Swapping side chains in a nanobody against a DUF306 protein

The target is a DUF306 domain-containing protein from Neoroseomonas.

Target sequence: MPLSRRSAMLACLALTAAPAAFAQAPSNLSGHWRTDAIGAARLPATPHPDITFGAEGRAYGSSGCSRFMGGFTLDGAALRFDPIAGTRMACEPPAMEVEQRFLDALAAVRGWRLEGPALLLTDGTGATVLRLLRAEAG

Starting nanobody, numbered sequentially along the chain: QVQLVESGGGLVQAGGSLRLSCVVSGSFSDLYFIGWYRQAPGKQRELVAAIDSLGITQYVDSVKGRFTISKDNAKKTVYLQMNSLKPEDTADYFCNLLILGARNPEVWGQGTQVTVSS

Computed backbone of the complex, before any changes:
């Protein structure tokens, strides 16, 4: 008796569920986040840039040296910042360097996801450009 | 068209006080920074104090505790209260408005001179 081959044609068409598809800043994204790493590098003890995802698609915070704000748009896991505006405070070099890296990273953001307690902001290739933790609410 | 008009500069003795005003005319978006920069002769223009549309303030270290920025939305005016003035505060002071999402996002006033005599 010939063994039947399993013709398991399994087009495993289990599409991975898209990350949460929120059109507005959902509760798990909204609020205040403190930067833990920019790209692969951890930050020094200070400064730690922060960002708040606020109402009406507005983001704001500190880049480590200056204050910044800008608009953002969401479409599911897609996230993009409009051009960021900020004050031009003069700070000592560690803070100025952190500021430049943070602002460059924000400009590159194209997506977001949660990984445990961390918010990961990703570029167009899916590489993490910012890793953030919720800022302590008190 | 947005315009900024500064006033309140002048000559003052060290330890004195001045209040600068910046009156904003025209319409612009709800998301902005407005503040004061200064430029002493031969130096680069530096931020002194800023306040954003949310009311959050920022100061350069050399003026913390001496200068206070505030705004009056009804009068469309931003103030810089300058106390305990020092000769190193001598500069042209410029109001600056940075408007998010505008085609021409940055507007400068013409400046007001502050001179602090020793």
């Amino acid at each position: 008796m010939p063994l039947s081959r399993r013709s398991a044609m399994l087009a495993c068409l289990a599409l991975t569920a898209a990350p949460a598809a929120f059109a507005q800043a959902p509760s798990n994204l909204s609020g205040h986040w403190r930067t833990d790493a920019i790209g692969a590098a951890r930050l020094p003890a200070t400064p730690h840039p922060d960002i708040t995802f606020g109402a009406e698609g507005r983001a704001y915070g500190s880049s480590g040296c200056s204050r910044f704000m800008g608009g953002f748009t969401l479409d599911g896991a897609a996230l993009r910042f409009d051009p960021i505006a900020g004050t031009r405070m003069a700070c000592e070099p560690p803070a100025m360097e952190v500021e430049q890296r943070f602002l460059d990273a924000l400009a590159a953001v194209r997506g977001w996801r949660l990984e445990g307690p961390a918010l990961l902001l990703t570029d167009g290739t899916g590489a993490t450009v910012l890793r953030l933790l919720r800022a302590e609410a008190g | 068209q947005v315009q900024l008009v500064e006033s309140g500069g002048g000559l003052v003795q060290a330890g004195g006080s001045l209040r600068l005003s910046c009156v904003v005319s025209g319409s612009f978006s709800d998301l902005y920074f407005i503040g004061w920069y200064r430029q002493a002769p031969g130096k680069q223009r530096e931020l002194v104090a800023a306040i954003d549309s949310l009311g959050i303030t920022q100061y350069v270290d050399s003026v913390k505790g001496r200068f206070t920025i505030s705004k009056d939305n009804a009068k469309k005016t931003v103030y810089l209260q300058m106390n305990s003035l020092k000769p190193e505060d001598t500069a042209d002071y410029f109001c600056n408005l940075l408007i998010l999402g505008a085609r021409n996002p940055e507007v400068w006033g013409q400046g007001t001179q502050v001179t602090v005599s020793s």

All structures and binding effects described here come from prediction, not measurement.

Round 1. Do the nanobody swaps Asp52 to Glu, Leu98 to His and Leu100 to Ala improve on the starting design?

Result: Yes, a predicted improvement, and this variant becomes the incumbent. In CDR3, His98 keeps leucine's contact with target Ala85 and adds a hydrogen bond to the Gly86 backbone. Ala100 only grazes the surface its predecessor covered, but binder Gly101 gains a backbone hydrogen bond with target Pro83, perhaps because the loop can settle closer. Glu52 in CDR2 still meets target Met69. No single swap can be credited.

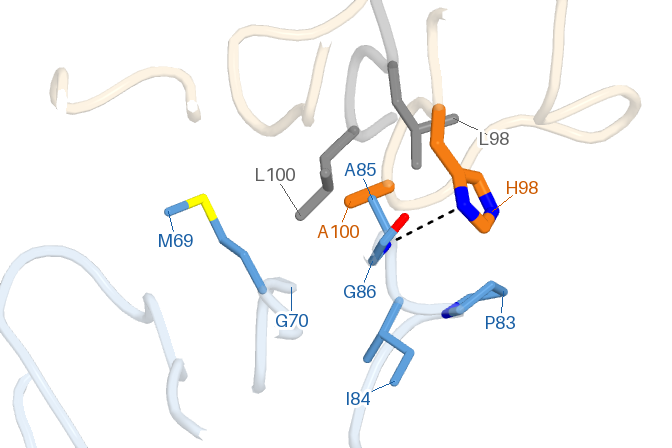
Leu100 to Ala and Leu98 to His near target Met69, Pro83, Ala85 and Gly86, with old side chains gray, new ones orange and target residues blue. Only one of the repeated predictions is pictured each time, with dashes for its possible hydrogen bonds; the text goes by what most predictions agree on, which may be fewer bonds.

Round 2. How should Gln58 to Glu with Ala100 to Phe rank against the incumbent?

Result: Far below it in predicted binding. Gln58 in CDR2 had lain against target Arg67 and Met89 and hydrogen-bonded to Thr87. The variant cannot be placed reliably, so contacts cannot explain the loss.

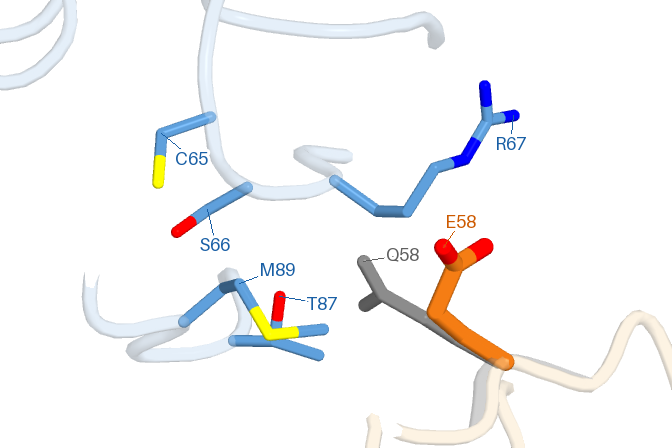
Gln58 to Glu, overlaid on the earlier pose, near target Arg67, Thr87 and Met89.

Round 3. Is the combination of Leu54 to Phe, Gln58 to Met and Glu106 to Leu an upgrade?

Result: No, it's a large predicted downgrade. Phe54 reaches target Arg58 and Tyr60, but Met58 loses the hydrogen bond to target Thr87, and Leu106 in CDR3 loses the salt bridge to target Arg88. Extra nonpolar contact seems a poor trade for these polar links.

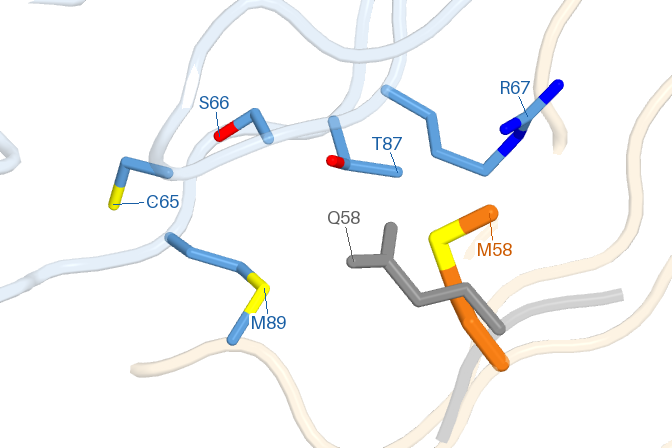
Gln58 to Met beside target Arg67, Thr87 and Met89.

Round 4. Gln58 to Asn with Ile99 to Asp: keep or toss?

Result: Toss; predicted binding worsens sharply. Asparagine, one carbon shorter, apparently cannot reach target Thr87 and Met89. Asp99 gives up a faint contact with target Ala85, and the bond from binder Gly101 to target Pro83 disappears.

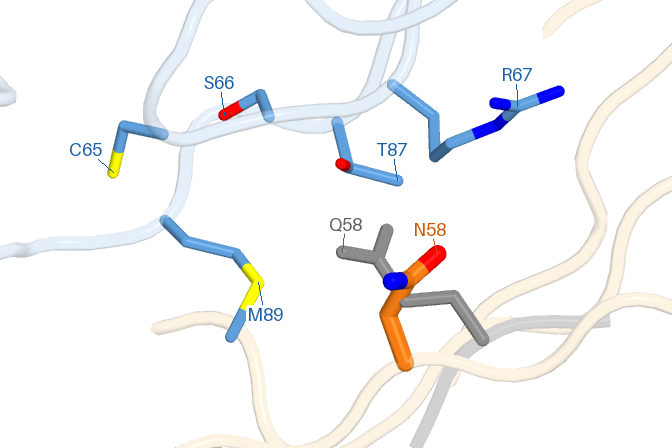
Gln58 to Asn beside target Arg67, Thr87 and Met89.

Round 5. Do Leu31 to Pro, Phe33 to Val and Gly101 to Ser improve binding?

Result: No, a predicted regression. In CDR1, Pro31 retains leucine's partners, but the small Val33 keeps only target Ala85 and Gly86, losing Arg67, Phe68, Met69 and Thr87. Ser101 lacks the bond to target Pro83, which may depend on glycine's backbone flexibility.

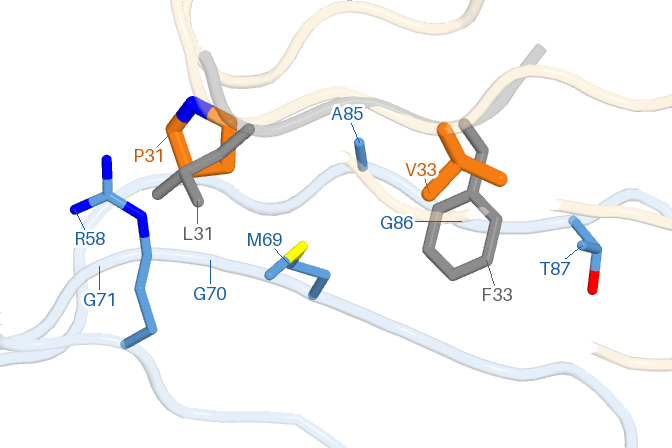
Phe33 to Val and Leu31 to Pro near target Arg58, Met69, Ala85 and Gly86.

Round 6. Where does Phe33 to Leu with Ile99 to Val rank against the incumbent?

Result: Above it in predicted binding, so both swaps carry forward. Leu33 covers less than the ring did but holds target Arg67, Ala85 and Gly86, while binder Glu52 gains contact with that arginine. Val99, like isoleucine, only brushes target Ala85. Leucine may fit more comfortably, though the contacts do not clearly explain the gain.

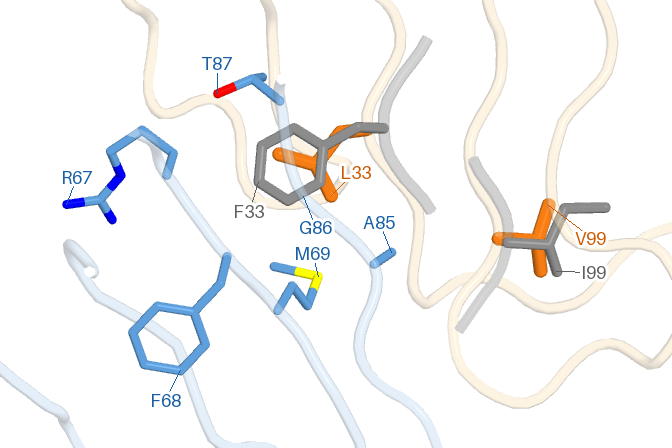
Phe33 to Leu and Ile99 to Val near target Arg67, Met69, Ala85 and Gly86.

Round 7. Is Leu54 to Glu with His98 to Ser an upgrade?

Result: No, it's a steep downgrade in the model. Ser98 preserves the hydrogen bond to target Gly86, but Glu54 leaves target Tyr60 and Met69, a nonpolar patch that probably suits a charge poorly. Binder Leu33 and Glu52 also lose packing against target Arg67.

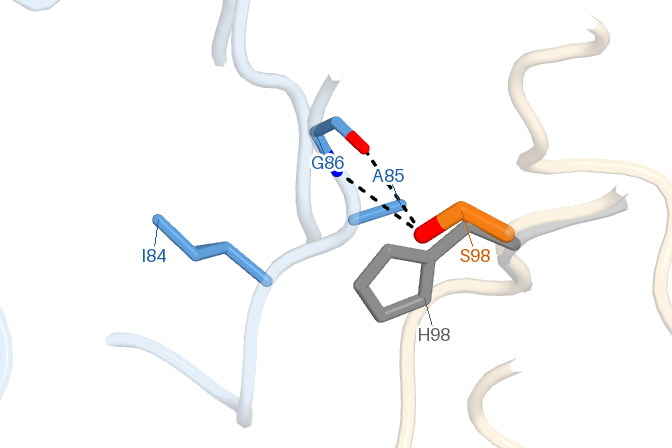
His98 to Ser beside target Ile84, Ala85 and Gly86.

Round 8. Leu31 to Val with Ala100 to Met: keep or toss?

Result: Toss; computed binding is much worse. The shorter Val31 loses target Arg58 and Met69. Met100 meets that arginine instead of the surface around target Ala85, suggesting that the loops rearrange to accommodate its bulk.

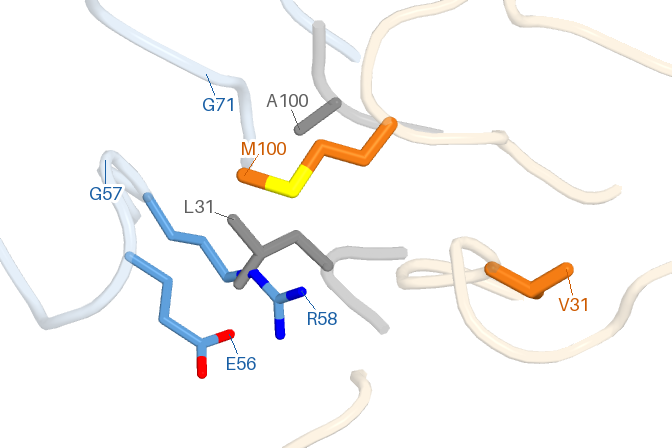
Ala100 to Met and Leu31 to Val near target Glu56, Arg58 and Gly71, with the old binder overlaid on the new pose.

Round 9. Does Leu54 to Thr with His98 to Tyr represent an improvement?

Result: No, a large predicted regression. No dependable bound arrangement emerges. Threonine may cover target Tyr60 and Met69 less well, and tyrosine may crowd target Gly86, but both ideas are conjecture.

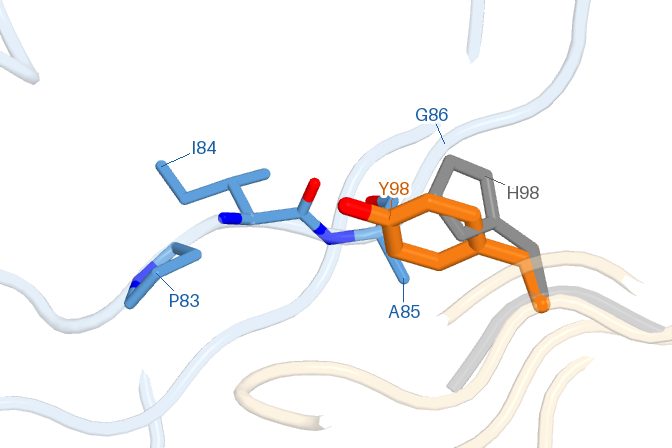
His98 to Tyr, overlaid on the earlier pose, near target Pro83 through Gly86.

Round 10. How should a variant with Leu33 to Tyr, Leu54 to Ile and Ile56 to Trp rank?

Result: Far below the incumbent, by prediction. Tyr33 recovers phenylalanine's broad contacts, but the nanobody shifts. Trp56 trades target Tyr60 for Arg67, Ile54 has no lasting partner, and Glu52 loses a salt bridge to target Arg67. The two bulky rings may displace CDR2.

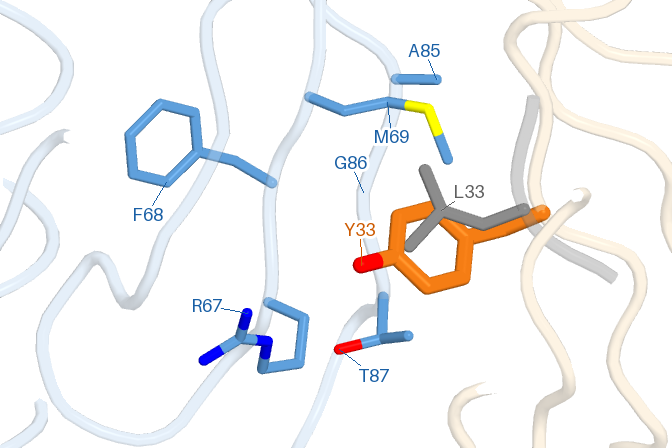
Leu33 to Tyr among target Arg67, Phe68, Met69 and Thr87.

Round 11. Is Ser53 to Asp with Ala100 to Thr an upgrade?

Result: No, it's a major predicted downgrade. Asp53 in CDR2 gains a salt bridge to target Arg58, and Thr100 sits more firmly against target Met69, Gly70 and Ala85. However, binder Leu54 leaves target Tyr60 and packing against target Arg67 thins, which may outweigh the gains.

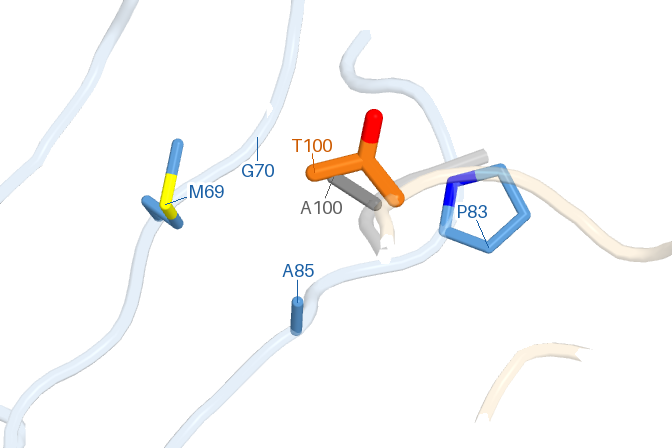
Ala100 to Thr near target Met69, Gly70, Pro83 and Ala85.

Round 12. Leu54 to Ile with Arg103 to Pro: keep or toss?

Result: Keep; predicted binding improves, making this the incumbent. Ile54, now without the rings of round 10, retains leucine's contacts with target Tyr60 and Met69. Position 103 has no stable partner before or after, yet nearby Ala100 and Asn104 gain contact with target Ile84 and Pro83, respectively. Proline may steady CDR3, though neither swap is tested alone.

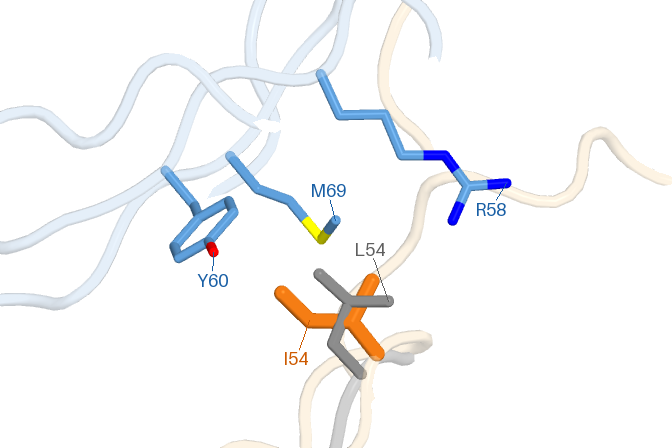
Leu54 to Ile beside target Arg58, Tyr60 and Met69.

Round 13. Do His98 to Met and Gly101 to Phe improve binding?

Result: No, a severe regression is predicted. Met98 still touches target Ala85 but cannot donate histidine's hydrogen bond to Gly86. Phe101 lies against target Arg58 and Gly71, and the backbone bond to Pro83 is gone.

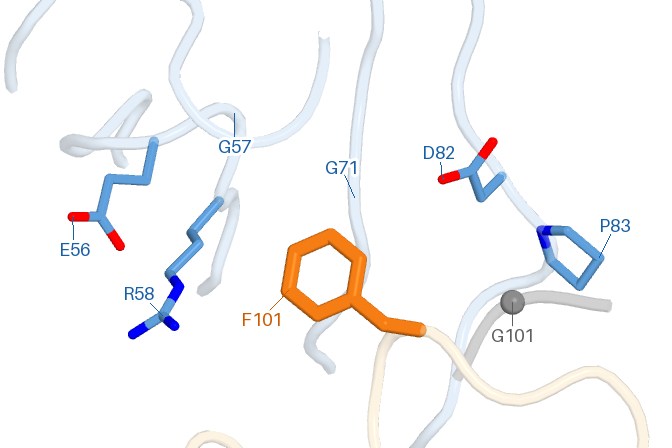
Gly101 to Phe near target Arg58, Gly71 and Pro83.

Round 14. Where does Leu31 to Glu with Leu33 to Arg rank?

Result: Far below the incumbent in computed binding, with no trustworthy placement. Both leucines had rested on target Met69, so the cost of burying charges there is a plausible but unconfirmed cause.

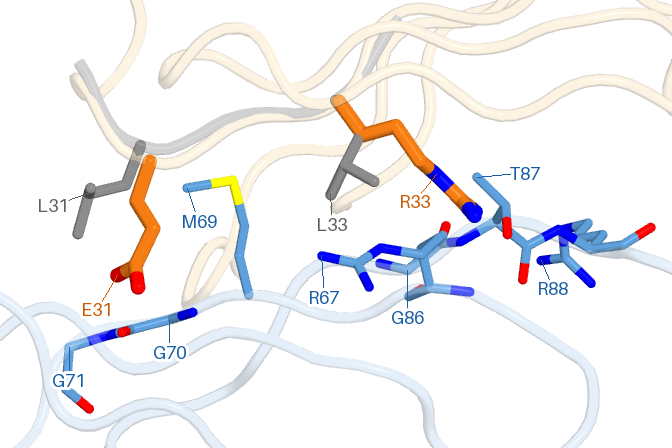
Leu31 to Glu and Leu33 to Arg, overlaid on the earlier pose, near target Arg67, Met69 and Gly86.

Round 15. Is the combination of Glu52 to Gly, Ile54 to Val and Gly101 to Ser an upgrade?

Result: No, it's a large modelled downgrade. The salt bridge to target Arg67, the contact with Tyr60 and the bond to Pro83 all vanish. The nanobody moves toward target Asp36 and His48, probably because several anchors fail together.

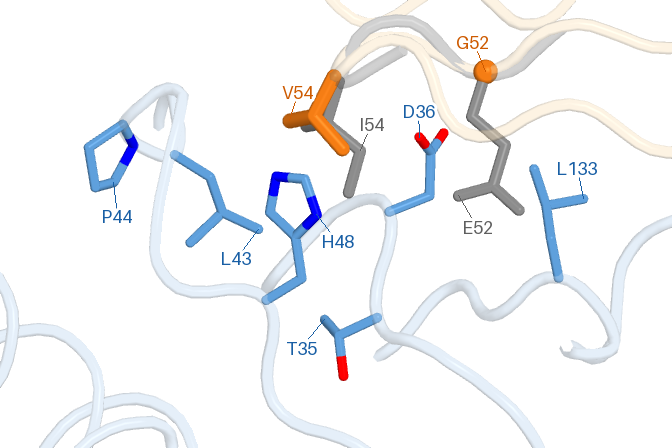
Ile54 to Val and Glu52 to Gly near target Asp36, His48 and Leu133, with the old binder overlaid on the new pose.

Round 16. Tyr32 to Lys with His98 to Tyr: keep or toss?

Result: Toss; expected binding falls sharply. Tyr32 in CDR1 had only skimmed target Met69, and the new complex is too uncertain to interpret. Round 9 shares both Tyr98 and that uncertainty, which casts suspicion on this swap.

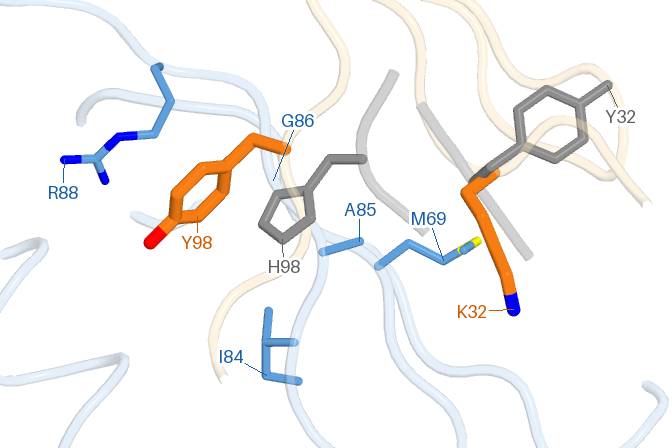
His98 to Tyr and Tyr32 to Lys near target Met69, Ala85 and Gly86.

Round 17. Does Leu33 to Gln with His98 to Ile represent an improvement?

Result: No, a large predicted regression. Gln33 adds hydrogen bonds to the target backbone at Arg67 and Thr87, but Ile98 forfeits the one to target Gly86. Binder Asp30 also approaches target Glu56, where like charges may repel.

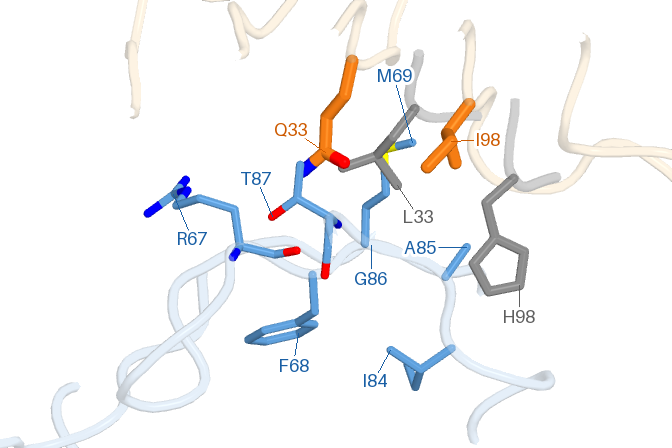
Leu33 to Gln and His98 to Ile near target Arg67, Met69, Gly86 and Thr87.

The best design is the incumbent from round 12, predicted to bind far better than the start. It carries Phe33 to Leu, Asp52 to Glu, Leu54 to Ile, Leu98 to His, Ile99 to Val, Leu100 to Ala and Arg103 to Pro.

Final sequence: QVQLVESGGGLVQAGGSLRLSCVVSGSFSDLYLIGWYRQAPGKQRELVAAIESIGITQYVDSVKGRFTISKDNAKKTVYLQMNSLKPEDTADYFCNLHVAGAPNPEVWGQGTQVTVSS

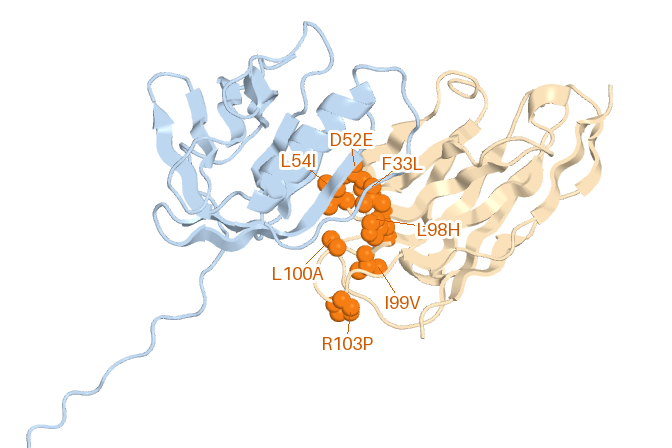
The final complex, with the target pale blue, the binder pale orange and side chains that differ from the start as orange spheres.

Because the swaps come in groups, preferences at single positions remain inferences. The predictions favor medium aliphatic side chains at binder positions 31, 33, 54 and 56, covering the surface around target Met69 and Tyr60. They favor acidic partners for the surrounding arginines: binder Asp30, Glu52 and Glu106 pair with target Arg58, Arg67 and Arg88, respectively.

Along the target loop, the favored design hydrogen-bonds binder Gly101, Asn104, His98, Gln58 and framework Tyr37 to target Pro83, Ile84, Gly86, Thr87 and Arg88, in that order, and keeps position 100 small. The predictions disfavor charges on the nonpolar patch and variants that replace binder Gln58, His98 or Gly101, even when new contacts appear elsewhere.